User: How can a nanobody grip a site where exposed hydrophobic side chains lie among charged residues and polar backbone? The target is an EAL domain-containing protein from Gammaproteobacteria.

Target: MGSPDGYTKIILEVTEHSRILDYPEFRNAVQVIRKMGARLAIDDAGSGYASLQHVIELDADIIKLDLNLIRNIHCDYKKQALAAALVSYAHRVKAQVVAEGVESQEEFSVLKDLKIDKVQGYLIGKPEPWPSVS

Starting nanobody: EVQLQASGGGFVQPGGSLRLSCAASGSIFGVFAIGWFRQAPGKEREFVSAIQVSGSGTSYYADSVKGRFTISRDNSKNTVYLQMNSLRAEDTATYYCAPLYLSSAYPGFRYWGQGTQVTVSS

Predicted starting complex, target first:
Amino acid sequence: MGSPDGYTKIILEVTEHSRILDYPEFRNAVQVIRKMGARLAIDDAGSGYASLQHVIELDADIIKLDLNLIRNIHCDYKKQALAAALVSYAHRVKAQVVAEGVESQEEFSVLKDLKIDKVQGYLIGKPEPWPSVS
Amino acid sequence: EVQLQASGGGFVQPGGSLRLSCAASGSIFGVFAIGWFRQAPGKEREFVSAIQVSGSGTSYYADSVKGRFTISRDNSKNTVYLQMNSLRAEDTATYYCAPLYLSSAYPGFRYWGQGTQVTVSS
């Protein structure tokens, strides 16, 4: 008889394309959502001006780094500097930083050194979900 | 789209009570919560209270109204109520209700309708 219980942990994701017309009023919406058991994530952080504005204006629980910032980060000191700045900011405001879509050990190593809180990707992901033997 | 109509305002003495109604028409699909805001002349619109309409029915209040205002809903009538007790002069404002959407394209409270005037004076 169980219809879905509604949500187990709803994450509202805000991106470069999100239309936030009034940040003070949106912050009220975030407080309401949090009271109801949801969290706010800023996705594509660093992808453009709007995503950085969201980082500054909102008290996000999760800051997800833009994939283009992560890709080949081990070869690009500017990407490393920006990621370091975002991590420093996030930790000061008690937000977690997440890097998804990591594809190489070199990217992973840099992200760990930068103190990224959660790193995910095919190369670094969990074991196969099925326990069967092929 | 949902259309919300606020009503129930009026004149009341300090310490008095009023109950506002927010009647929903149209589709409530995608609406996560319904919230009340107020705006006094010359001031910015401020948040008052909200109630989740999908899921548990959890409610939330601005600090300035906690303990005095109670938000509730009647699903059979698609109506949200704001019971306002112990009213003060500073509660004088036009009160609006608005839906909250979780859409990433246009998150937040949107589609403001007509308000209802509450005047608290001795």
């Amino acid at each position: 008889m169980g219809s879905p219980d509604g949500y187990t942990k709803i994450i509202l994701e805000v991106t470069e394309h999100s239309r936030i017309l009034d940040y003070p009023e949106f912050r009220n919406a975030v407080q309401v959502i949090r009271k109801m058991g949801a969290r706010l994530a800023i996705d594509d952080a660093g992808s453009g001006y709007a995503s950085l504005q969201h980082v500054i204006e909102l008290d996000a629980d999760i800051i997800k780094l833009d994939l283009n910032l992560i890709r080949n980060i081990h070869c690009d000191y500017k990407k490393q500097a920006l990621a370091a700045a975002l991590v420093s900011y996030a930790h000061r405001v008690k937000a977690q930083v997440v890097a998804e879509g990591v594809e190489s050990q070199e990217e992973f190593s840099v992200l760990k050194d930068l103190k990224i809180d959660k790193v995910q990707g095919y190369l670094i992901g969990k074991p196969e979900p099925w326990p069967s033997v092929s | 789209e949902v259309q919300l109509q606020a009503s129930g305002g009026g004149f009341v003495q300090p310490g008095g009570s009023l109950r506002l109604s927010c009647a929903a028409s149209g589709s409530i699909f995608g609406v996560f919560a319904i919230g009340w805001f107020r705006q006094a002349p010359g001031k910015e619109r401020e948040f008052v209270s909200a109630i989740q309409v999908s899921g548990s029915g959890t409610s939330y209040y601005a600090d300035s109204v906690k303990g005095r205002f109670t938000i509730s809903r009647d699903n059979s009538k698609n109506t949200v109520y704001l019971q306002m007790n112990s009213l003060r002069a500073e509660d004088t404002a036009t009160y609006y209700c608005a839906p909250l959407y979780l859409s990433s394209a246009y998150p937040g409270f949107r589609y403001w309708g007509q308000g209802t005037q509450v005047t608290v004076s001795s």

Reply: It has to cover nonpolar surface without burying polar groups unpaired. In the starting model, its CDRs and part of its framework meet a target helix and the neighboring strand and loop. All structures and binding effects here are computed estimates, untested by experiment. Numbering runs sequentially along each chain, without an antibody scheme. Mutations are always in the binder, and each mutant is compared with the reference, the best design so far.

User: What happens to binding in the S56V/F109K mutant?

Reply: It likely goes down. Binder S56 in CDR2 only grazes target Y7, while F109 in CDR3 rests on target A29 and V32. The mutant has no reliable pose. A charged lysine plausibly suits that nonpolar helix face poorly, though the two mutations are not separated.

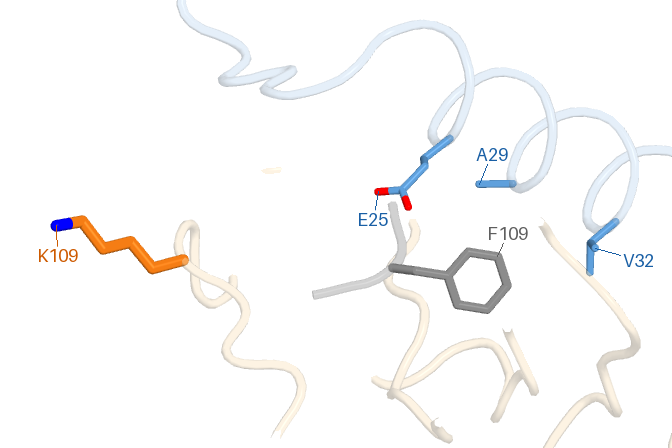
F109K, overlaid on the reference pose near target E25, A29 and V32, with the old side chain gray, the new one orange and target residues blue. In every panel, a dashed line is a polar contact in that particular model; the text follows the consensus of the predictions, so the two can differ.

User: Predict the direction in which Q52T/A105Q shifts affinity.

Reply: Downward; affinity likely drops. Binder Q52 in CDR2 lies against target M36, and A105 in CDR3 makes a backbone hydrogen bond with target R19. The shorter threonine might lose reach to the methionine, but the mutant's placement is uncertain and either mutation could be responsible.

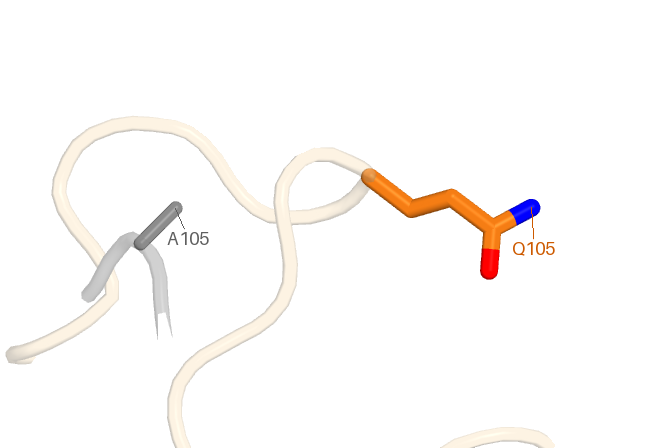
A105Q, overlaid on the reference pose, with no target residue near enough to draw.

User: What would you expect from L102E?

Reply: Expect weaker binding, likely. Binder L102 in CDR3 nestles against target L12 and I33, and with glutamate the model finds no convincing arrangement. The probable cost is stripping water from a carboxylate beside hydrocarbons that cannot compensate it.

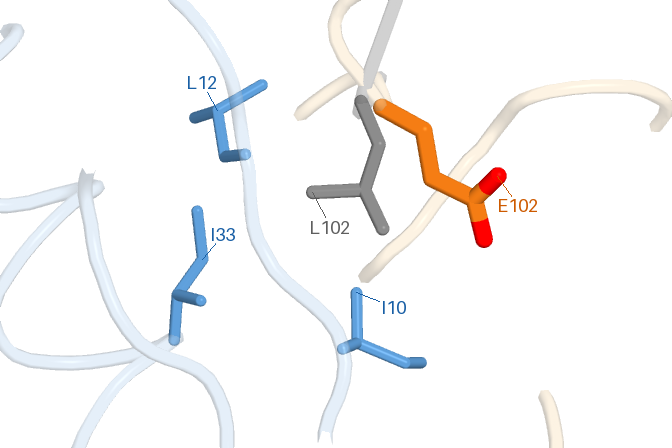
L102E, overlaid on the reference pose beside target I10, L12 and I33.

User: Suppose I51L/L102I were present. Would this be a poorer binder?

Reply: Yes, it is predicted to be poorer, with no dependable pose. Binder I51 in CDR2 only brushes target M36. Isoleucine at 102 keeps the hydrophobicity but branches closer to the backbone, which may fit target L12 and I33 less well. I51L could also contribute.

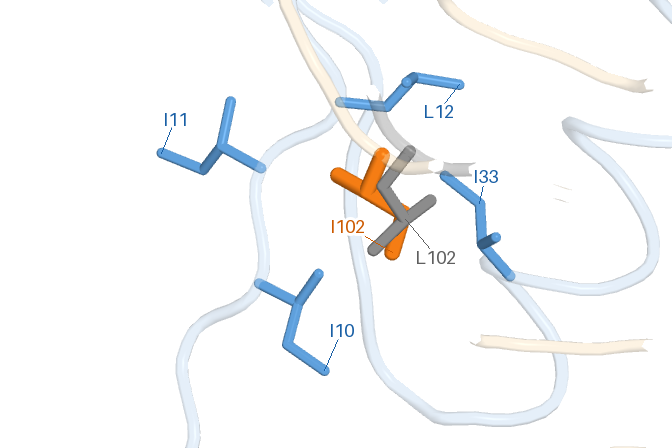
L102I beside target I10, I11, L12 and I33.

User: Is T58R worth pursuing for binding?

Reply: No, it is predicted to bind worse. Binder T58 in CDR2 sits against target M36, while the arginine mutant has no settled position. A long, positive side chain may be awkward beside that methionine and the like-charged target K35.

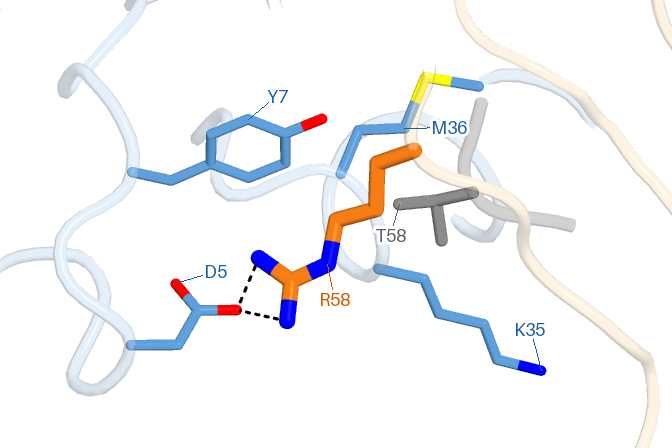
T58R with target D5, Y7, K35 and M36.

User: Tell me plainly whether S59Y/L100F helps or harms binding.

Reply: It helps, by prediction, and becomes the reference. In CDR3, binder L100 touches target I33, whereas F100 reaches both L12 and I33. Position 59 in CDR2 stays marginal, trading a brush with target K35 for one with M36. Elsewhere, binder F32 gains target A38, binder A50 gains target M36 and binder L102 gains target I10, while binder P107 loses target L12. The ring plausibly fills the space between strand and helix better, though the gain belongs to the pair.

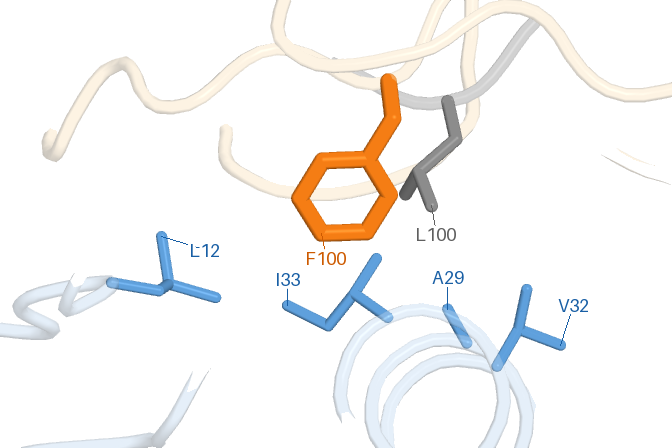
L100F among target L12, A29, V32 and I33.

User: What happens to binding with S56K/F100G?

Reply: It likely falls sharply. Binder S56 has no lasting target contact, but glycine at 100 removes the whole side chain spanning target L12 and I33. No reliable pose remains. A cavity and a looser CDR3 are plausible causes, with the lysine's share unknown.

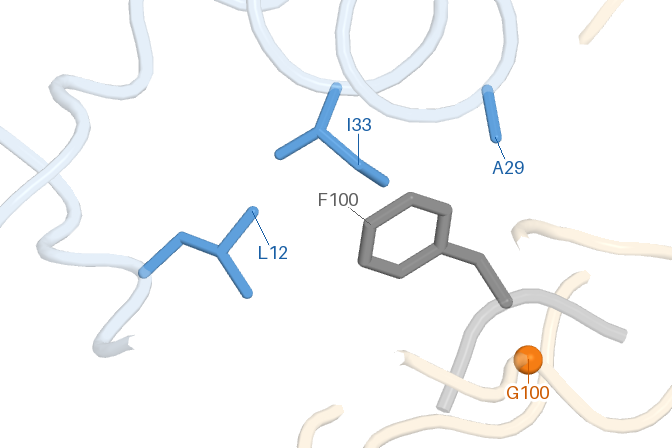
F100G with target L12, A29 and I33.

User: Which way does S56V/F100K shift affinity?

Reply: Steeply downward, in the prediction, and the docking becomes uncertain. Lysine at 100 has length, but it brings a charge to where the ring meets target L12 and I33. That seems a likelier cause than valine at the noncontacting position 56, although S56V is never seen alone.

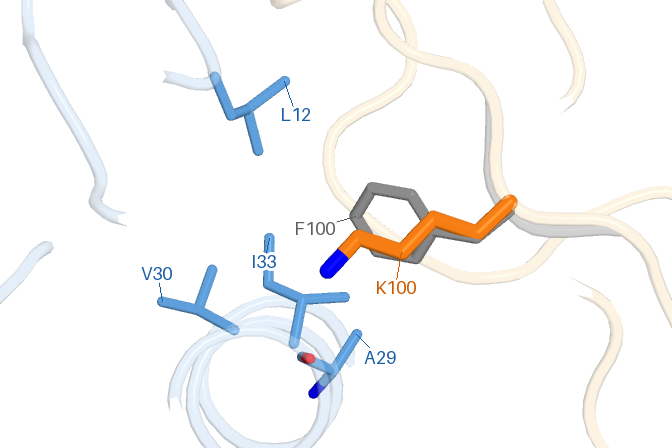
F100K, overlaid on the reference pose near target L12, A29, V30 and I33.

User: What would you expect if G57Y/F100Y were applied?

Reply: Expect much weaker binding, with no trustworthy pose. Tyrosine keeps the ring at 100 but adds a hydroxyl, which may lack room or a partner near target L12 and I33. Binder G57 makes no regular target contact, yet replacing a glycine could also strain CDR2.

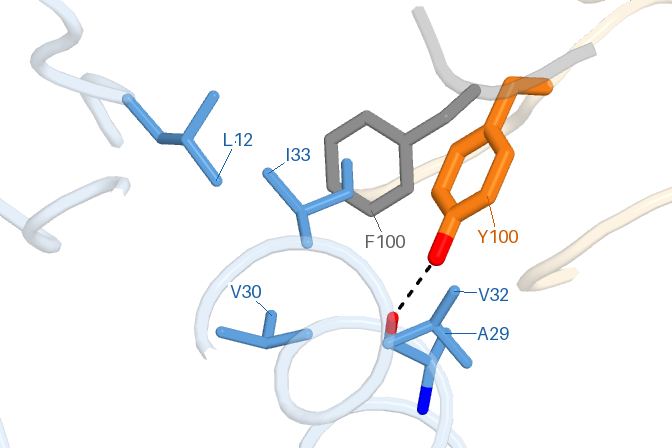
F100Y among target L12, A29, V30, V32 and I33.

User: Suppose F29S/A105K were present. Would binding be poorer?

Reply: No, it is predicted to be better, and both mutations enter the reference. Binder position 29 in CDR1 makes no consistent target contact before or after. K105 keeps alanine's backbone hydrogen bond with target R19, a bond that needs no particular side chain. These contacts do not explain the gain or show which mutation supplies it.

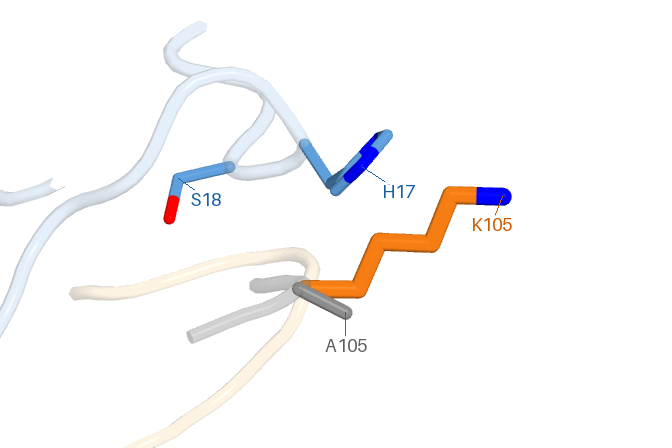
A105K near target H17 and S18.

User: Is F32V worth pursuing?

Reply: No, its predicted binding is far worse. Binder F32 in CDR1 covers target I10, I33, M36 and A38, while valine reaches only I10. Binder L102 also loses its contact with target I10. As a lone mutation, this points directly to position 32, where a broad ring apparently bridges the patch and supports CDR3's packing.

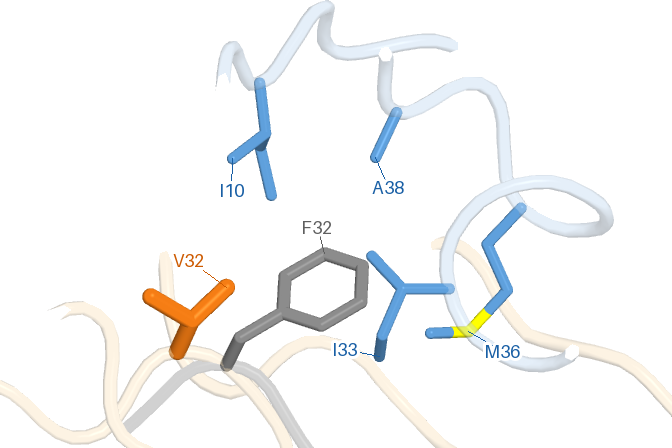
F32V with target I10, I33, M36 and A38.

User: Does F100I/G108I help or harm binding?

Reply: It harms predicted binding badly, leaving no clear pose. In the current reference, binder F100 contacts target L12, A29 and I33, and G108 in CDR3 skims target F26. Isoleucine may fail to match the flat ring's reach at 100, or crowd the loop at 108; the pair cannot distinguish these.

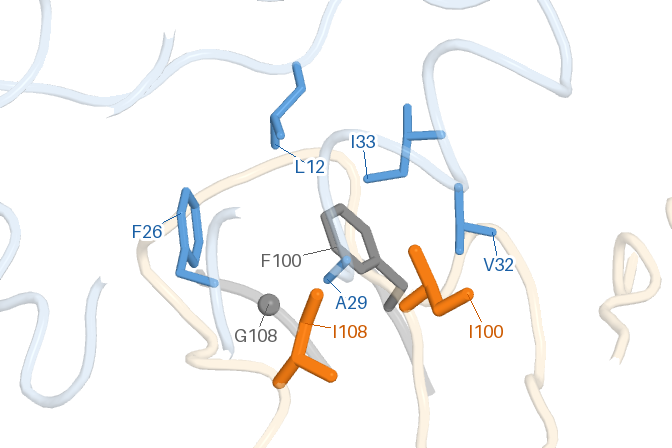
F100I/G108I with target L12, F26, A29, V32 and I33.

User: What happens to binding in the P107M mutant?

Reply: It likely drops a long way. Binder P107 in CDR3 tucks against target S18 and F26, and the methionine mutant cannot be placed with confidence. Both residues are nonpolar, so proline's compact shape and restraint on the backbone are probably what matter.

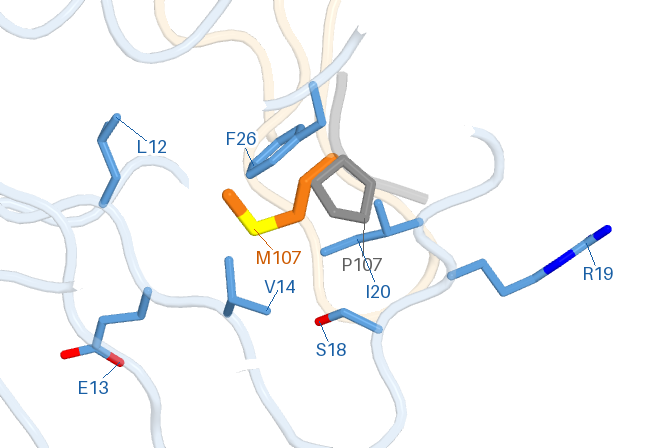
P107M with target L12, E13, V14, S18, R19, I20 and F26.

User: Predict how F32V/F109I shifts affinity.

Reply: Downward; affinity likely drops greatly, and no credible pose emerges. The mutant gives up both the ring over target I10, I33, M36 and A38 and the ring on target A29 and V32. F32V alone already predicts a large loss, so this says little about isoleucine at 109.

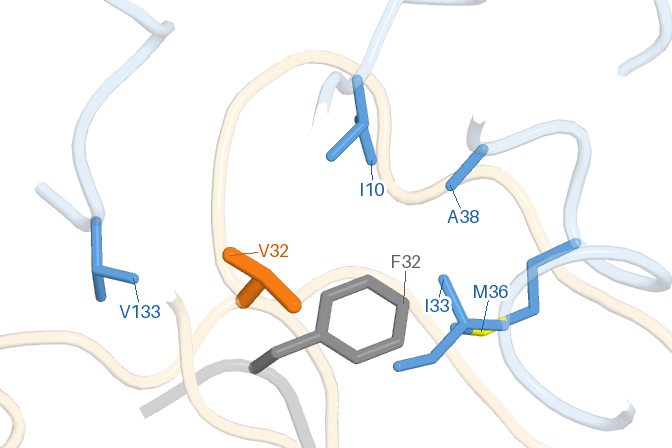
F32V with target I10, I33, M36, A38 and V133.

User: What would you expect from S104G?

Reply: Expect stronger binding, probably, and this mutant becomes the reference. Binder S104 in CDR3 has only a glancing contact with target S18, whereas G104 forms a backbone hydrogen bond to it, as the starting design did. Binder F109 loses target V32. Glycine's flexibility may let the loop present its backbone better, outweighing that loss.

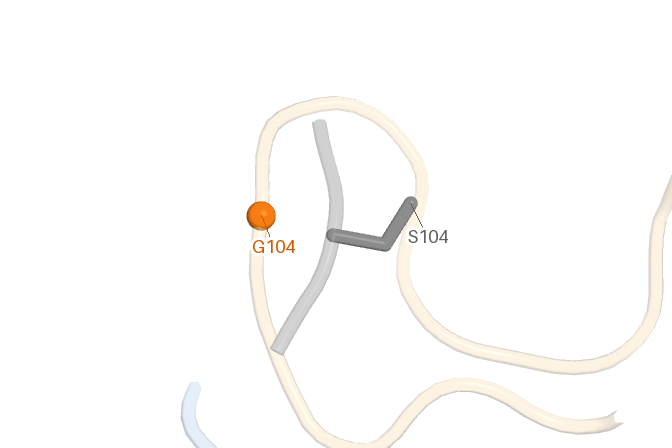
S104G, with no target residue close enough to be shown.

User: Suppose L102V/S103T were present. Would this be a poorer binder?

Reply: Yes, a far poorer one by prediction. Binder V102 keeps leucine's contact with target L12 and its backbone hydrogen bond with target E13, but no longer reaches target I10. Position 103 in CDR3 stays peripheral, grazing target L12 as well as E13. Binder F32, Y60 and F100 pick up target A38, M36 and A29, respectively, without rescuing the mutant. Valine may be too short, or adjacent beta-branched residues may distort the loop.

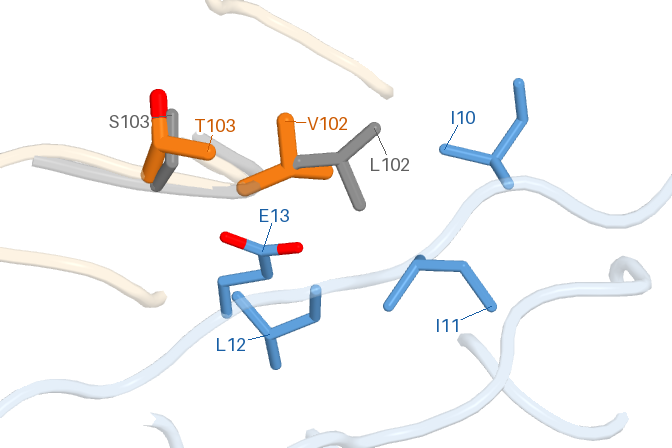
L102V/S103T along target I10, I11, L12 and E13.

User: Which design comes out best overall, and what does this target want?

Reply: The best carries F29S/S59Y/L100F/S104G/A105K. It is predicted to bind far better than the start, with a moderately confident interface.

Final nanobody: EVQLQASGGGFVQPGGSLRLSCAASGSISGVFAIGWFRQAPGKEREFVSAIQVSGSGTYYYADSVKGRFTISRDNSKNTVYLQMNSLRAEDTATYYCAPFYLSGKYPGFRYWGQGTQVTVSS

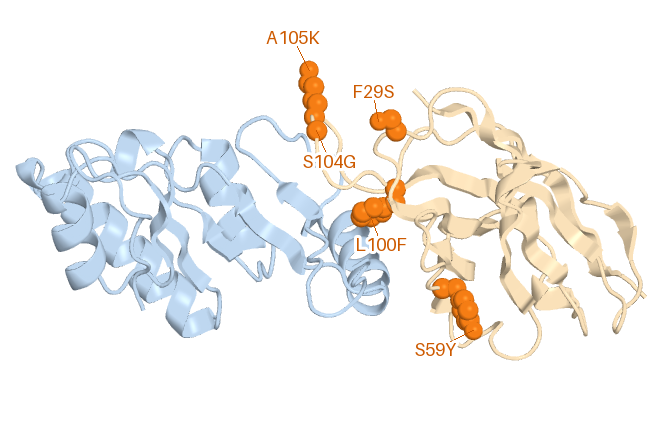
The whole final complex, with the target pale blue, the binder pale orange and side chains that differ from the start as orange spheres.

The predictions favor well-fitted hydrophobic side chains over target I10, L12 and I33: phenylalanine at binder positions 32 and 100, and leucine at 102. Binder P107 meets target S18 and F26, and binder F109 covers target A29. Along the helix, binder F47, T58 and Y60 together cover target V32, K35 and M36, while framework R45 forms a salt bridge with target E25. Of these last binder positions, only 58 is varied.

At the polar edge, the models favor backbone hydrogen bonds, from binder L102 to target E13, G104 to target S18, and K105 to target R19, against which binder Y106 also rests. Glycine suits position 104, and lysine is accommodated at 105.

The single mutations argue against shrinking F32, putting a negative charge at 102, arginine at 58 or methionine at 107. Less conclusively, the paired ones disfavor charge at 100 or 109, glycine or tyrosine at 100, and beta-branching at 100 or 102. Hydrophobicity alone appears insufficient: the predictions favor side chains whose shape and reach match the patch.